Antibody mutations against putative ripening-related protein 7

The target is putative ripening-related protein 7 from seed plants (Spermatophyta), possibly just one domain of it: MTVNGFKRGEDGGGAASCDGRFHSDDDLIVALSSRWYAGGKRCGKAIRITAESGRTVRARVVDECDSKGGCRNNIVDSSRAVWKALGLHTDVGEVHITWSDA

The starting binder is an antibody Fv with heavy and light variable domains: VH: EVQLVESGGGLVQPGGSLRLSCAASEITISDYAMRWVRQAPGKGLEWVSDIYIGGVTDYADSVKGRFSISRDNSKNTMYLQMSDLRAEDTAVYYCARDDMEWARITDVWGQGTTVTVSS VL: DIQMTQSPASLSASVGDRVTISCQASQDIMKYLNWYQHKPGRAPKLLIFDASSLQTGVPSRFSGSGSGTHFTLTISSLQPEDIATYYCLQLLIIELTFGGGTKVEIK

A model of the two together, with the target as the first chain:
């Protein structure tokens, strides 16, 4: 899991791929690696994210973490709100998580 | 109109089992996360369990290993299988639809079914 | 687990009074708090979601405020039909946790 900005002018790039809109970083939202994004089939769907601590949160898929933009496989690129909910500091940059469809 | 109707409540002895049903009309339950919430006599509301669109489940610690949430999409019905029942499981059990939409949560609840665990 | 503490446990007020109910979270839950009204023999009813957003069909005398760890539900002018128990619910972290409830009565 990495950290992404979803507002206009942040490091997340353009508007979210699912809806063509920018989103608040206080929303529980993610961008998924292209394989998991599944061509938009997960758009608007929730995923269940579990940190190593066992702490668990649901987040909505709003965007693609595009491999053409340099996103690796197996990335959940999450808002700052998701990181905070899991009790994680974004300064870590990347952490191991598990996830499932929710 | 969208409706949820619980059934299967009753009197059961400690250590017994009971299956609650939540029949839905005018919604397809496989399109939504679904929830059980209970209220013991003289107590507050308590979250019990969720089942998600993908079939993944979560449980309150108080019921883990004893309760199992499921659904039968062909019957448009959710279930709560309760095993090893205890006096503290005595409650009214509500089913509800949970919908994780930004800006609001859609509010659809059943009227509840009563479970009494008594020796 | 996130603990939710409501205060007061009960209150009595007159019709027309301003009523305020508090909810405290043991950890920062951002805006992810709902308020429910529950009357005996009825299903719970959602009043407020995302701490401050009014649910469709709920009278405008109900309002919510707060973020982080401290939240309030306000009834600007208490009406006889507002006799109920009110619950906050945190929705950020599984397990979902309700507050202990606040019973509101008319004097």
């Amino acid at each position: 899991m990495t950290v992404n900005g979803f507002k206009r002018g942040e490091d997340g790039g353009g508007a979210a791929s699912c809806d063509g809109r920018f989103h608040s970083d206080d929303d529980l939202i993610v961008a998924l690696s292209s394989r998991w994004y599944a061509g938009g089939k997960r758009c608007g769907k929730a995923i269940r994210i579990t940190a190593e601590s066992g702490r668990t949160v649901r987040a909505r898929v709003v965007d693609e973490c595009d491999s053409k933009g340099g996103c690796r496989n197996n990335i959940v690129d999450s808002s700052r709100a998701v990181w905070k909910a899991l009790g994680l500091h974004t300064d870590v940059g990347e952490v191991h998580i598990t996830w499932s469809d929710a | 109109e969208v409706q949820l109707v619980e059934s299967g409540g009753g009197l059961v002895q400690p250590g017994g089992s009971l299956r609650l049903s939540c029949a839905a009309s005018e919604i397809t339950i496989s399109d939504y996360a679904m929830r059980w919430v209970r209220q013991a006599p003289g107590k507050g509301l308590e979250w019990v369990s969720d089942i998600y669109i993908g079939g993944v489940t979560d449980y309150a610690d108080s019921v883990k290993g004893r309760f199992s949430i499921s659904r039968d999409n062909s019957k448009n019905t959710m279930y709560l299988q309760m095993s090893d029942l205890r006096a503290e499981d005595t409650a009214v059990y509500y089913c509800a639809r949970d919908d994780m939409e930004w800006a609001r949560i859609t509010d659809v609840w059943g009227q509840g079914t009563t479970v009494t665990v008594s020796s | 687990d996130i603990q939710m503490t409501q205060s007061p446990a009960s209150l009595s007020a007159s019709v027309g009074d301003r009523v305020t109910i508090s909810c405290q979270a043991s950890q920062d839950i951002m805006k992810y708090l709902n308020w429910y009204q529950h009357k005996p023999g009825r299903a719970p009813k959602l009043l407020i979601f995302d701490a401050s957003s009014l649910q469709t069909g709920v009278p405008s005398r109900f309002s919510g405020s707060g973020s982080g760890t401290h939240f309030t539900l306000t009834i600007s002018s208490l009406q006889p039909e507002d006799i109920a128990t009110y619950y906050c619910l945190q929705l950020l972290i599984i397990e979902l946790t309700f507050g202990g409830g606040t019973k509101v009565e008319i004097k």

The site takes in the target's strand residues Arg48, Arg55, Thr56, Val57, Arg58, Ser100 and Asp101, helix residues Ala81, Lys84 and Ala85, and loop residues Asp26, Asp27, Leu28 and Ala102. Numbering runs sequentially along each chain, without an antibody numbering scheme. Binder residues are marked heavy or light, and unmarked residues belong to the target.

Nothing here is measured: the structures are computed, and every effect on binding is a judgment drawn from a model's assessment of the interface. Each step is compared with the parent, the best design up to that point.

Step 1. Light Asp28, in CDR-L1, rests against Lys84 and forms a salt bridge with it. What happens when light D28G removes the side chain? Result: predicted binding is weaker, and the parent stays. The model cannot place this variant with confidence, so its contacts are unknown. Glycine has no charge to offer the lysine and also loosens the backbone, and either could account for the loss.

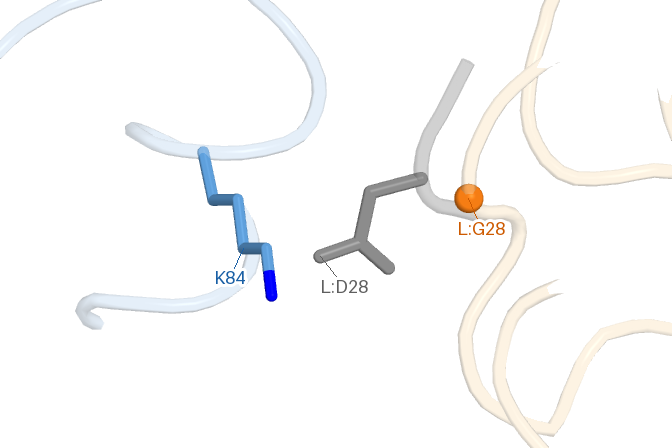
Light D28G beside target Lys84, with the old side chain in gray, the new in orange and target residues in blue, as in all the close-ups. The close-ups each come from a single predicted structure, whose polar contacts are dashed; the text counts only contacts that most of the models share.

Step 2. Heavy Val56, in CDR-H2, only grazes Arg48, Ser100 and Asp101, while light Leu92, in CDR-L3, lies against Leu28 and Ala85. How does heavy V56N/light L92I fare? Result: the pair gives stronger predicted binding and becomes the parent. Heavy Asn56 leans on Arg48 and hydrogen-bonds to the Asp101 backbone, and light Ile92 keeps Ala85 but leaves Leu28. An amide plausibly suits this polar patch better than valine, though neither mutation is tested alone.

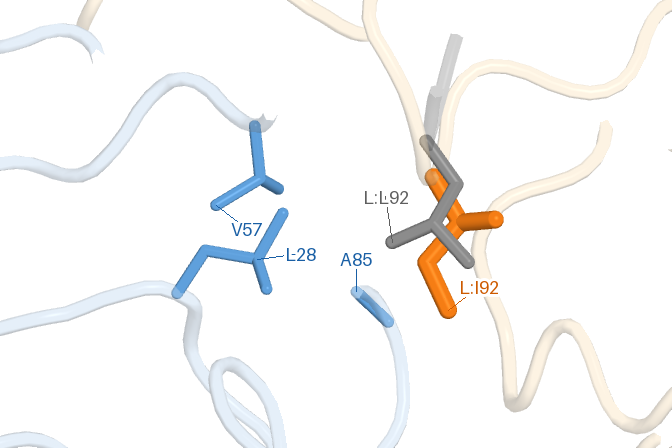
Light L92I with target Leu28, Val57 and Ala85.

Step 3. Light Lys31, in CDR-L1, makes a salt bridge with Asp27. What follows from reversing its charge with light K31E? Result: predicted binding is much weaker, and the mutation is dropped. No reliable pose emerges. The likely cause is that glutamate both removes the bridge and brings negative charge to a loop already carrying Asp26 and Asp27.

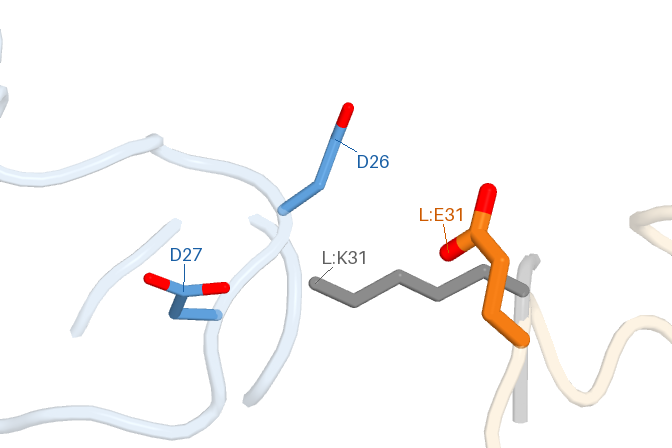
Light K31E near target Asp26 and Asp27.

Step 4. Light Gln27, also in CDR-L1, hydrogen-bonds to Arg55. What does light Q27E, an acid of nearly the same shape, do here? Result: the model predicts stronger binding, and this variant is the new parent. Light Glu27 forms a salt bridge with Arg55, and elsewhere heavy Tyr52 picks up contact with Arg48. Glutamate keeps the reach of glutamine while adding attraction to the arginine, which probably explains the gain.

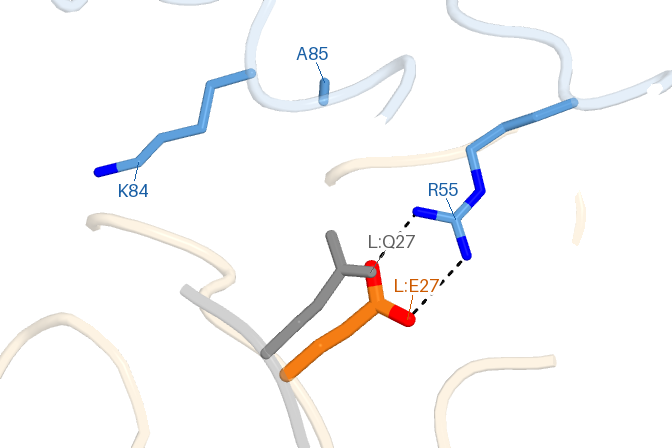
Light Q27E with target Arg55, Lys84 and Ala85.

Step 5. Light Tyr32, in CDR-L1, sits against Leu28 and hydrogen-bonds to the backbone of Asp26 and Leu28. How does the interface respond to light Y32L? Result: binding is predicted to be far weaker, so the tyrosine stays. Light Leu32 still touches Leu28, but its side chain cannot hydrogen-bond to the loop. Hydrophobic contact alone appears insufficient at this position.

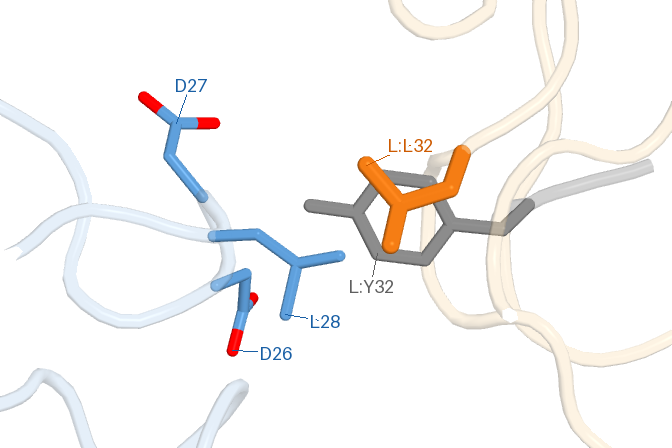
Light Y32L at the target loop of Asp26, Asp27 and Leu28.

Step 6. Heavy Asp58, in CDR-H2, is salt-bridged to Arg48. What is the effect of its neutral counterpart, heavy D58N? Result: weaker predicted binding leaves the parent in place. The bridge becomes a hydrogen bond, heavy Asn56 gains contact with Arg48, and light Ile94 loses contact with Arg58. This mirrors step 4, and together they suggest that these arginines prefer an acid to the matching amide.

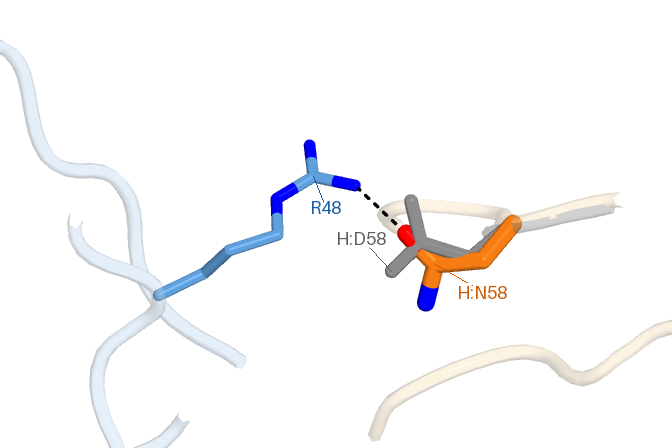
Heavy D58N facing target Arg48.

Step 7. Heavy Ala103, in CDR-H3, hydrogen-bonds to Arg58 through its backbone, and light Met30, in CDR-L1, lies on Ala81 and Lys84. Where does heavy A103Q/light M30I lead? Result: predicted binding is stronger, and both mutations carry forward. Heavy Gln103 has no lasting contact with the target, whereas light Ile30 keeps the methionine's partners and adds Asp26. The stiffer, branched isoleucine may fit well between helix and loop, but the credit cannot be divided between the mutations.

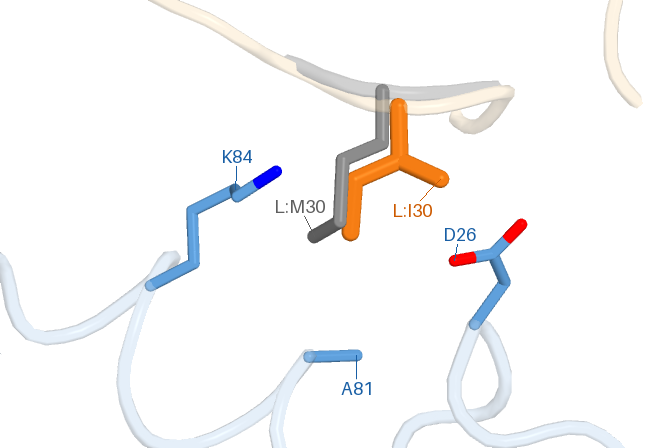
Light M30I among target Asp26, Ala81 and Lys84.

Step 8. Heavy Glu101, in CDR-H3, makes no persistent contact with the target. Does shortening it with heavy E101D matter? Result: predicted binding is essentially unchanged, and the parent is kept. Heavy Asp101 finds no steady partner either, as might be expected of a mutation that preserves charge away from the main contacts.

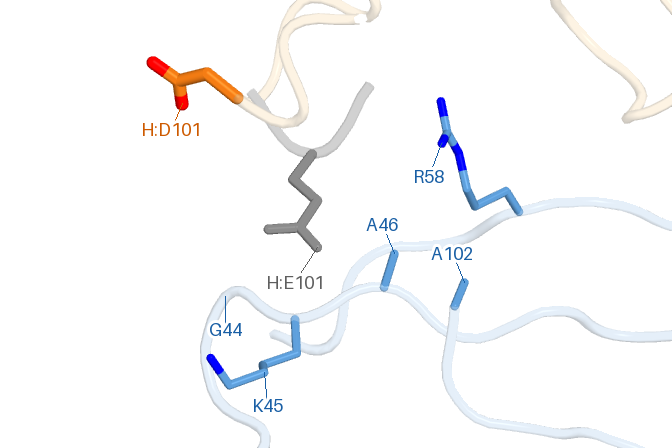
Heavy E101D with target Gly44, Lys45, Ala46, Arg58 and Ala102.

Step 9. Heavy Tyr52, in CDR-H2, lies against Arg48, Arg58 and Ala102, and light Tyr32 touches Leu28 and bonds to the backbone of Asp26 and Leu28. What comes of heavy Y52D/light Y32W? Result: binding is predicted to be about the same, and neither mutation is adopted. Heavy Asp52 bridges to Arg48 and Arg58. Heavy Asp58 also gains a bridge to Arg58, but heavy Asp98 loses its own, so the acids may largely be trading places. Light Trp32 rests on Asp27 and Leu28 and keeps the bond to the Asp26 backbone, which leucine could not do.

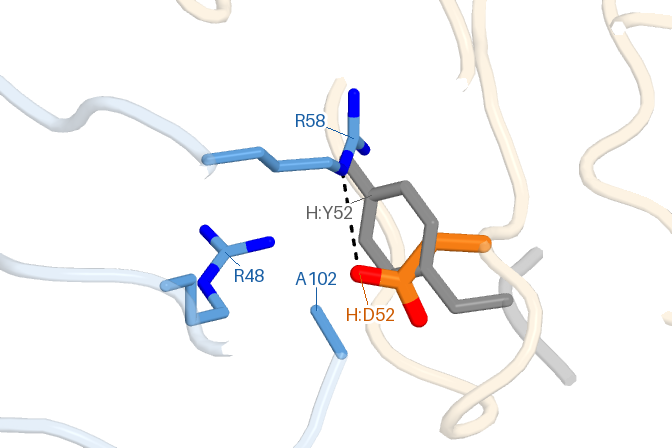
Heavy Y52D with target Arg48, Arg58 and Ala102.

Step 10. Heavy Gly54, in CDR-H2, just brushes Ala102. What does a methyl group, added by heavy G54A, change? Result: there is no clear shift in predicted binding, so the parent stands. Heavy Ala54 touches Asp101 and Ala102, and its backbone hydrogen-bonds to that of Ala102. The contacts do not explain why this brings no gain.

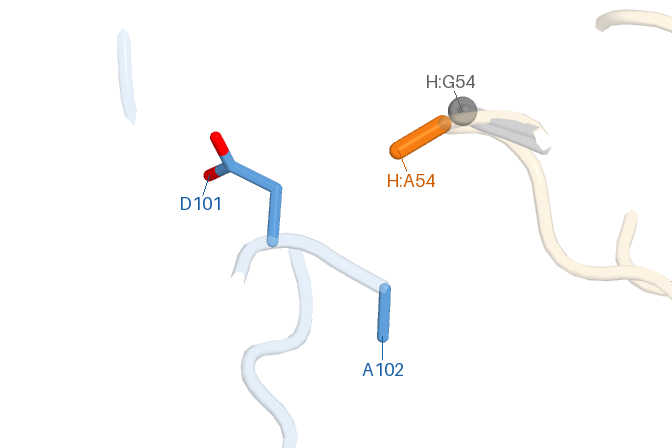
Heavy G54A beside target Asp101 and Ala102.

Step 11. Heavy Tyr52 rests on Arg48, Arg58 and Ala102, and light Ile93, in CDR-L3, on Arg55 and Ala85. How does heavy Y52D/light I93V compare? Result: predicted binding stays level with the parent, which is retained. Heavy Asp52 again bridges to Arg48 and Arg58, and heavy Asp98 again loses Arg58. The shorter light Val93 keeps Arg55 but no longer reaches Ala85. A smaller hydrophobic side chain seems tolerable here, at least in this pairing.

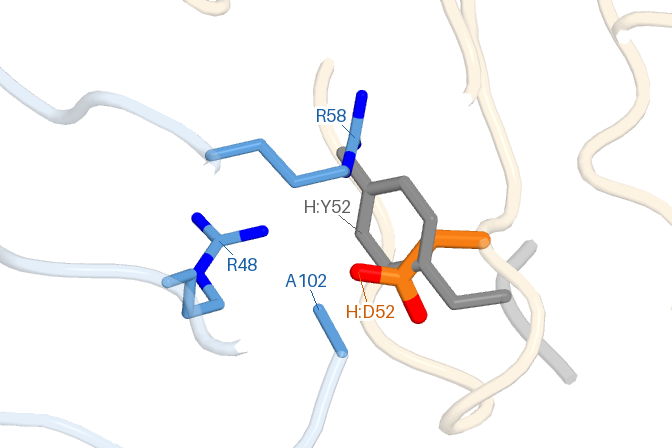
Heavy Y52D near target Arg48, Arg58 and Ala102.

Step 12. Heavy Tyr52 has those same partners, and light Glu27 is salt-bridged to Arg55. What happens with heavy Y52S/light E27V? Result: the prediction is for weaker binding, and the pair is discarded. Heavy Ser52 hydrogen-bonds to the Ala102 backbone but leaves the arginines, and Arg58 exchanges heavy Asp98 for heavy Asp50 and heavy Asp58. Light Val27 has no stable contact. Losing the Arg55 bridge probably hurts, given step 4, although the missing ring may also contribute.

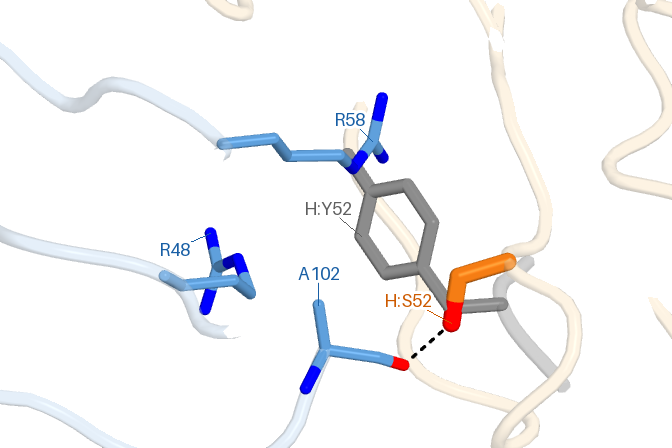
Heavy Y52S with target Arg48, Arg58 and Ala102.

Step 13. Heavy Met100, in CDR-H3, lies along Arg58, and light Ile92 touches Ala85. What should we expect of heavy M100D/light I92W? Result: far weaker binding is predicted, and the parent remains. The pose is too uncertain for contacts to be read. Tryptophan may be too bulky beside the helix, or aspartate may fail to replace the methionine's packing, and this pair cannot tell us which.

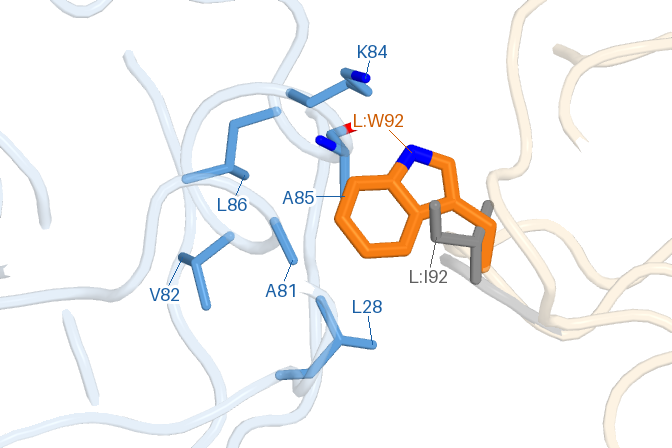
Light I92W, laid onto the parent's pose, with target Leu28, Ala81, Val82, Lys84, Ala85 and Leu86.

Step 14. Heavy Tyr52 meets Arg48, Arg58 and Ala102, while light Tyr32 engages Asp26 and Leu28. How does heavy Y52Q/light Y32R turn out? Result: predicted binding is weaker, and both tyrosines stay. Heavy Gln52 keeps Arg58 and Ala102 but not Arg48. Light Arg32 touches Leu28 without bonding to the loop backbone, and the bridges from light Lys31 to Asp27 and heavy Asp98 to Arg58 disappear. A poorer hold on the loop would agree with step 5, though either mutation could be responsible.

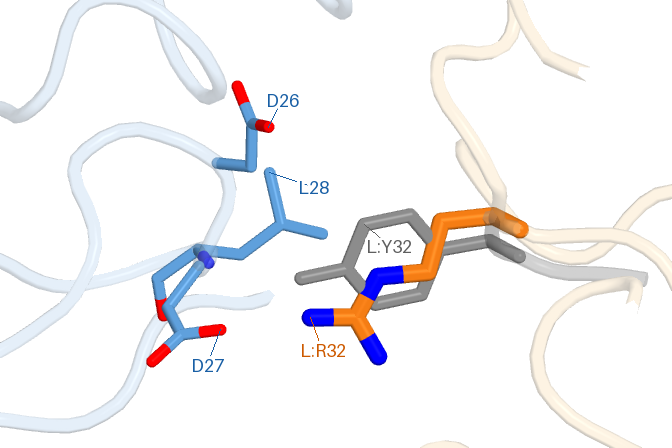
Light Y32R by target Asp26, Asp27 and Leu28.

Step 15. Return to heavy Tyr52, on Arg48, Arg58 and Ala102, and light Ile93, on Arg55 and Ala85. What does heavy Y52D/light I93T give? Result: this variant has weaker predicted binding and is set aside. Heavy Asp52 bridges to Arg58 but not Arg48, and light Thr93 touches only Arg55. The sequence differs from step 11 solely by threonine in place of valine, a hydroxyl for a methyl, which suggests that light position 93 prefers a nonpolar side chain.

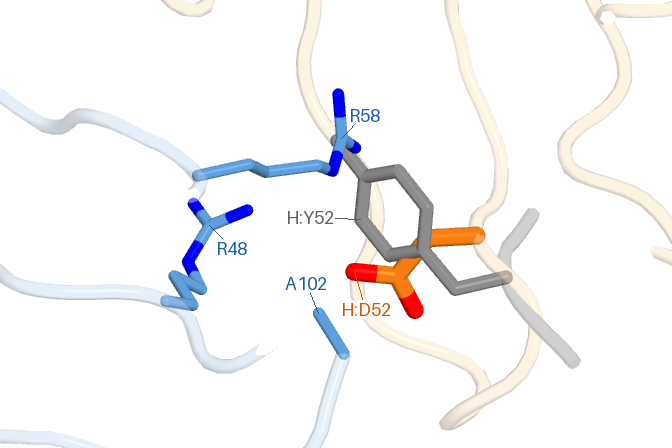
Heavy Y52D alongside target Arg48, Arg58 and Ala102.

Step 16. Heavy Met100 rests on Arg58, and light Lys31 pairs with Asp27. What is the effect of heavy M100K/light K31G? Result: binding comes out weaker in the prediction, and the parent holds. Neither new residue keeps a regular contact, although the backbones of heavy Gly54 and heavy Gln103 gain hydrogen bonds to Ala102 and Arg58, respectively. The lost Asp27 bridge is a plausible cause, as in step 3, but so is replacing methionine with a positive charge near Arg58.

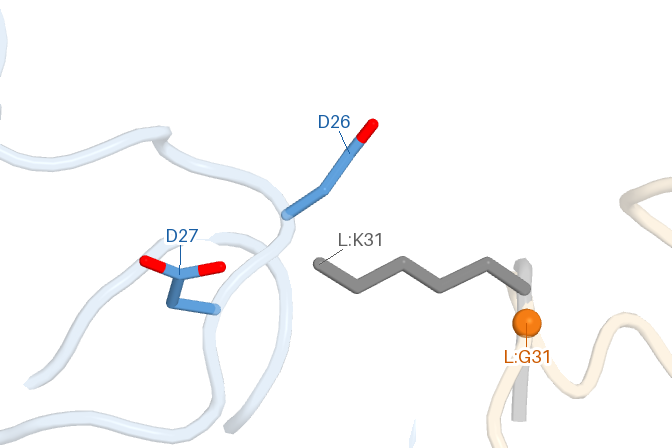
Light K31G near target Asp26 and Asp27.

Step 17. Heavy Tyr52 lies on Arg48, Arg58 and Ala102, and light Tyr32 bonds to the backbone of Asp26 and Leu28. What do the basic residues of heavy Y52R/light Y32K do? Result: predicted binding is much weaker, and the pair is rejected. Heavy Arg52 puts like charge next to Arg58, which loses its bridge to heavy Asp98. Light Lys32 bridges to Asp27, but light Lys31 loses that partner and the bonds to the loop backbone are gone. Repulsion and a looser grip on the loop may both contribute.

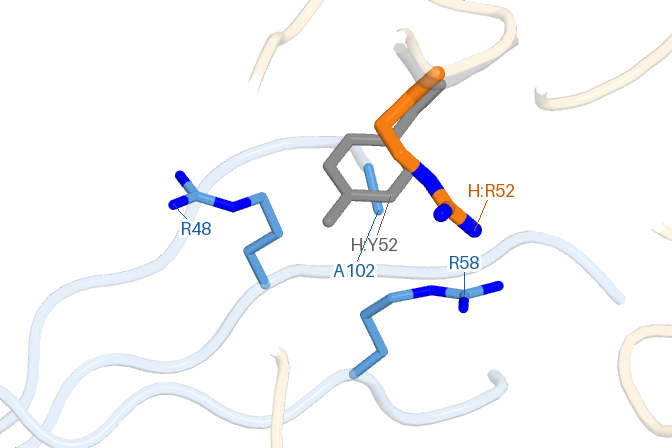
Heavy Y52R facing target Arg48, Arg58 and Ala102.

The best design overall comes from step 7 and carries heavy V56N/A103Q and light Q27E/M30I/L92I. Its interface is modelled with confidence, and its predicted binding is far stronger than that of the starting antibody.

Its sequence is: VH: EVQLVESGGGLVQPGGSLRLSCAASEITISDYAMRWVRQAPGKGLEWVSDIYIGGNTDYADSVKGRFSISRDNSKNTMYLQMSDLRAEDTAVYYCARDDMEWQRITDVWGQGTTVTVSS VL: DIQMTQSPASLSASVGDRVTISCQASEDIIKYLNWYQHKPGRAPKLLIFDASSLQTGVPSRFSGSGSGTHFTLTISSLQPEDIATYYCLQLIIIELTFGGGTKVEIK

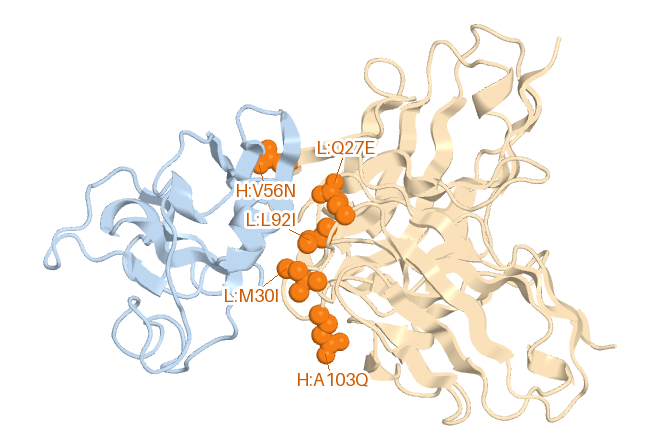
The whole final complex, with the target in pale blue, the binder in pale orange and the side chains that differ from the start as orange spheres.

What, then, does this target want from a binder? The predictions favor acids opposite its basic residues: light Glu27 at Arg55, light Asp28 at Lys84 and heavy Asp58 at Arg48. Heavy Asp98 pairs with Arg58, though some variants lose that bridge without a net predicted cost. At the acidic loop they favor a positive light Lys31 and, at light position 32, an aromatic ring that can donate a hydrogen bond to the backbone.

Nonpolar side chains at light positions 30, 92 and 93 cover the helix around Ala81 and Ala85, and light Ile94 bonds backbone to backbone with Thr56. On the heavy chain, the favored design has heavy Asn56 at the Asp101 backbone, with heavy Tyr52 and heavy Met100 against Arg58. Aspartate at heavy position 52 can match the parent in some pairings but never surpasses it.

The predictions argue against removing the acids at light 28 or heavy 58, placing an acid at light 31, leucine at light 32 or threonine at light 93. More tentatively, since the evidence comes from paired mutations, they discourage extra positive charge near Arg58, basic residues at light 32 and a bulky ring at light 92.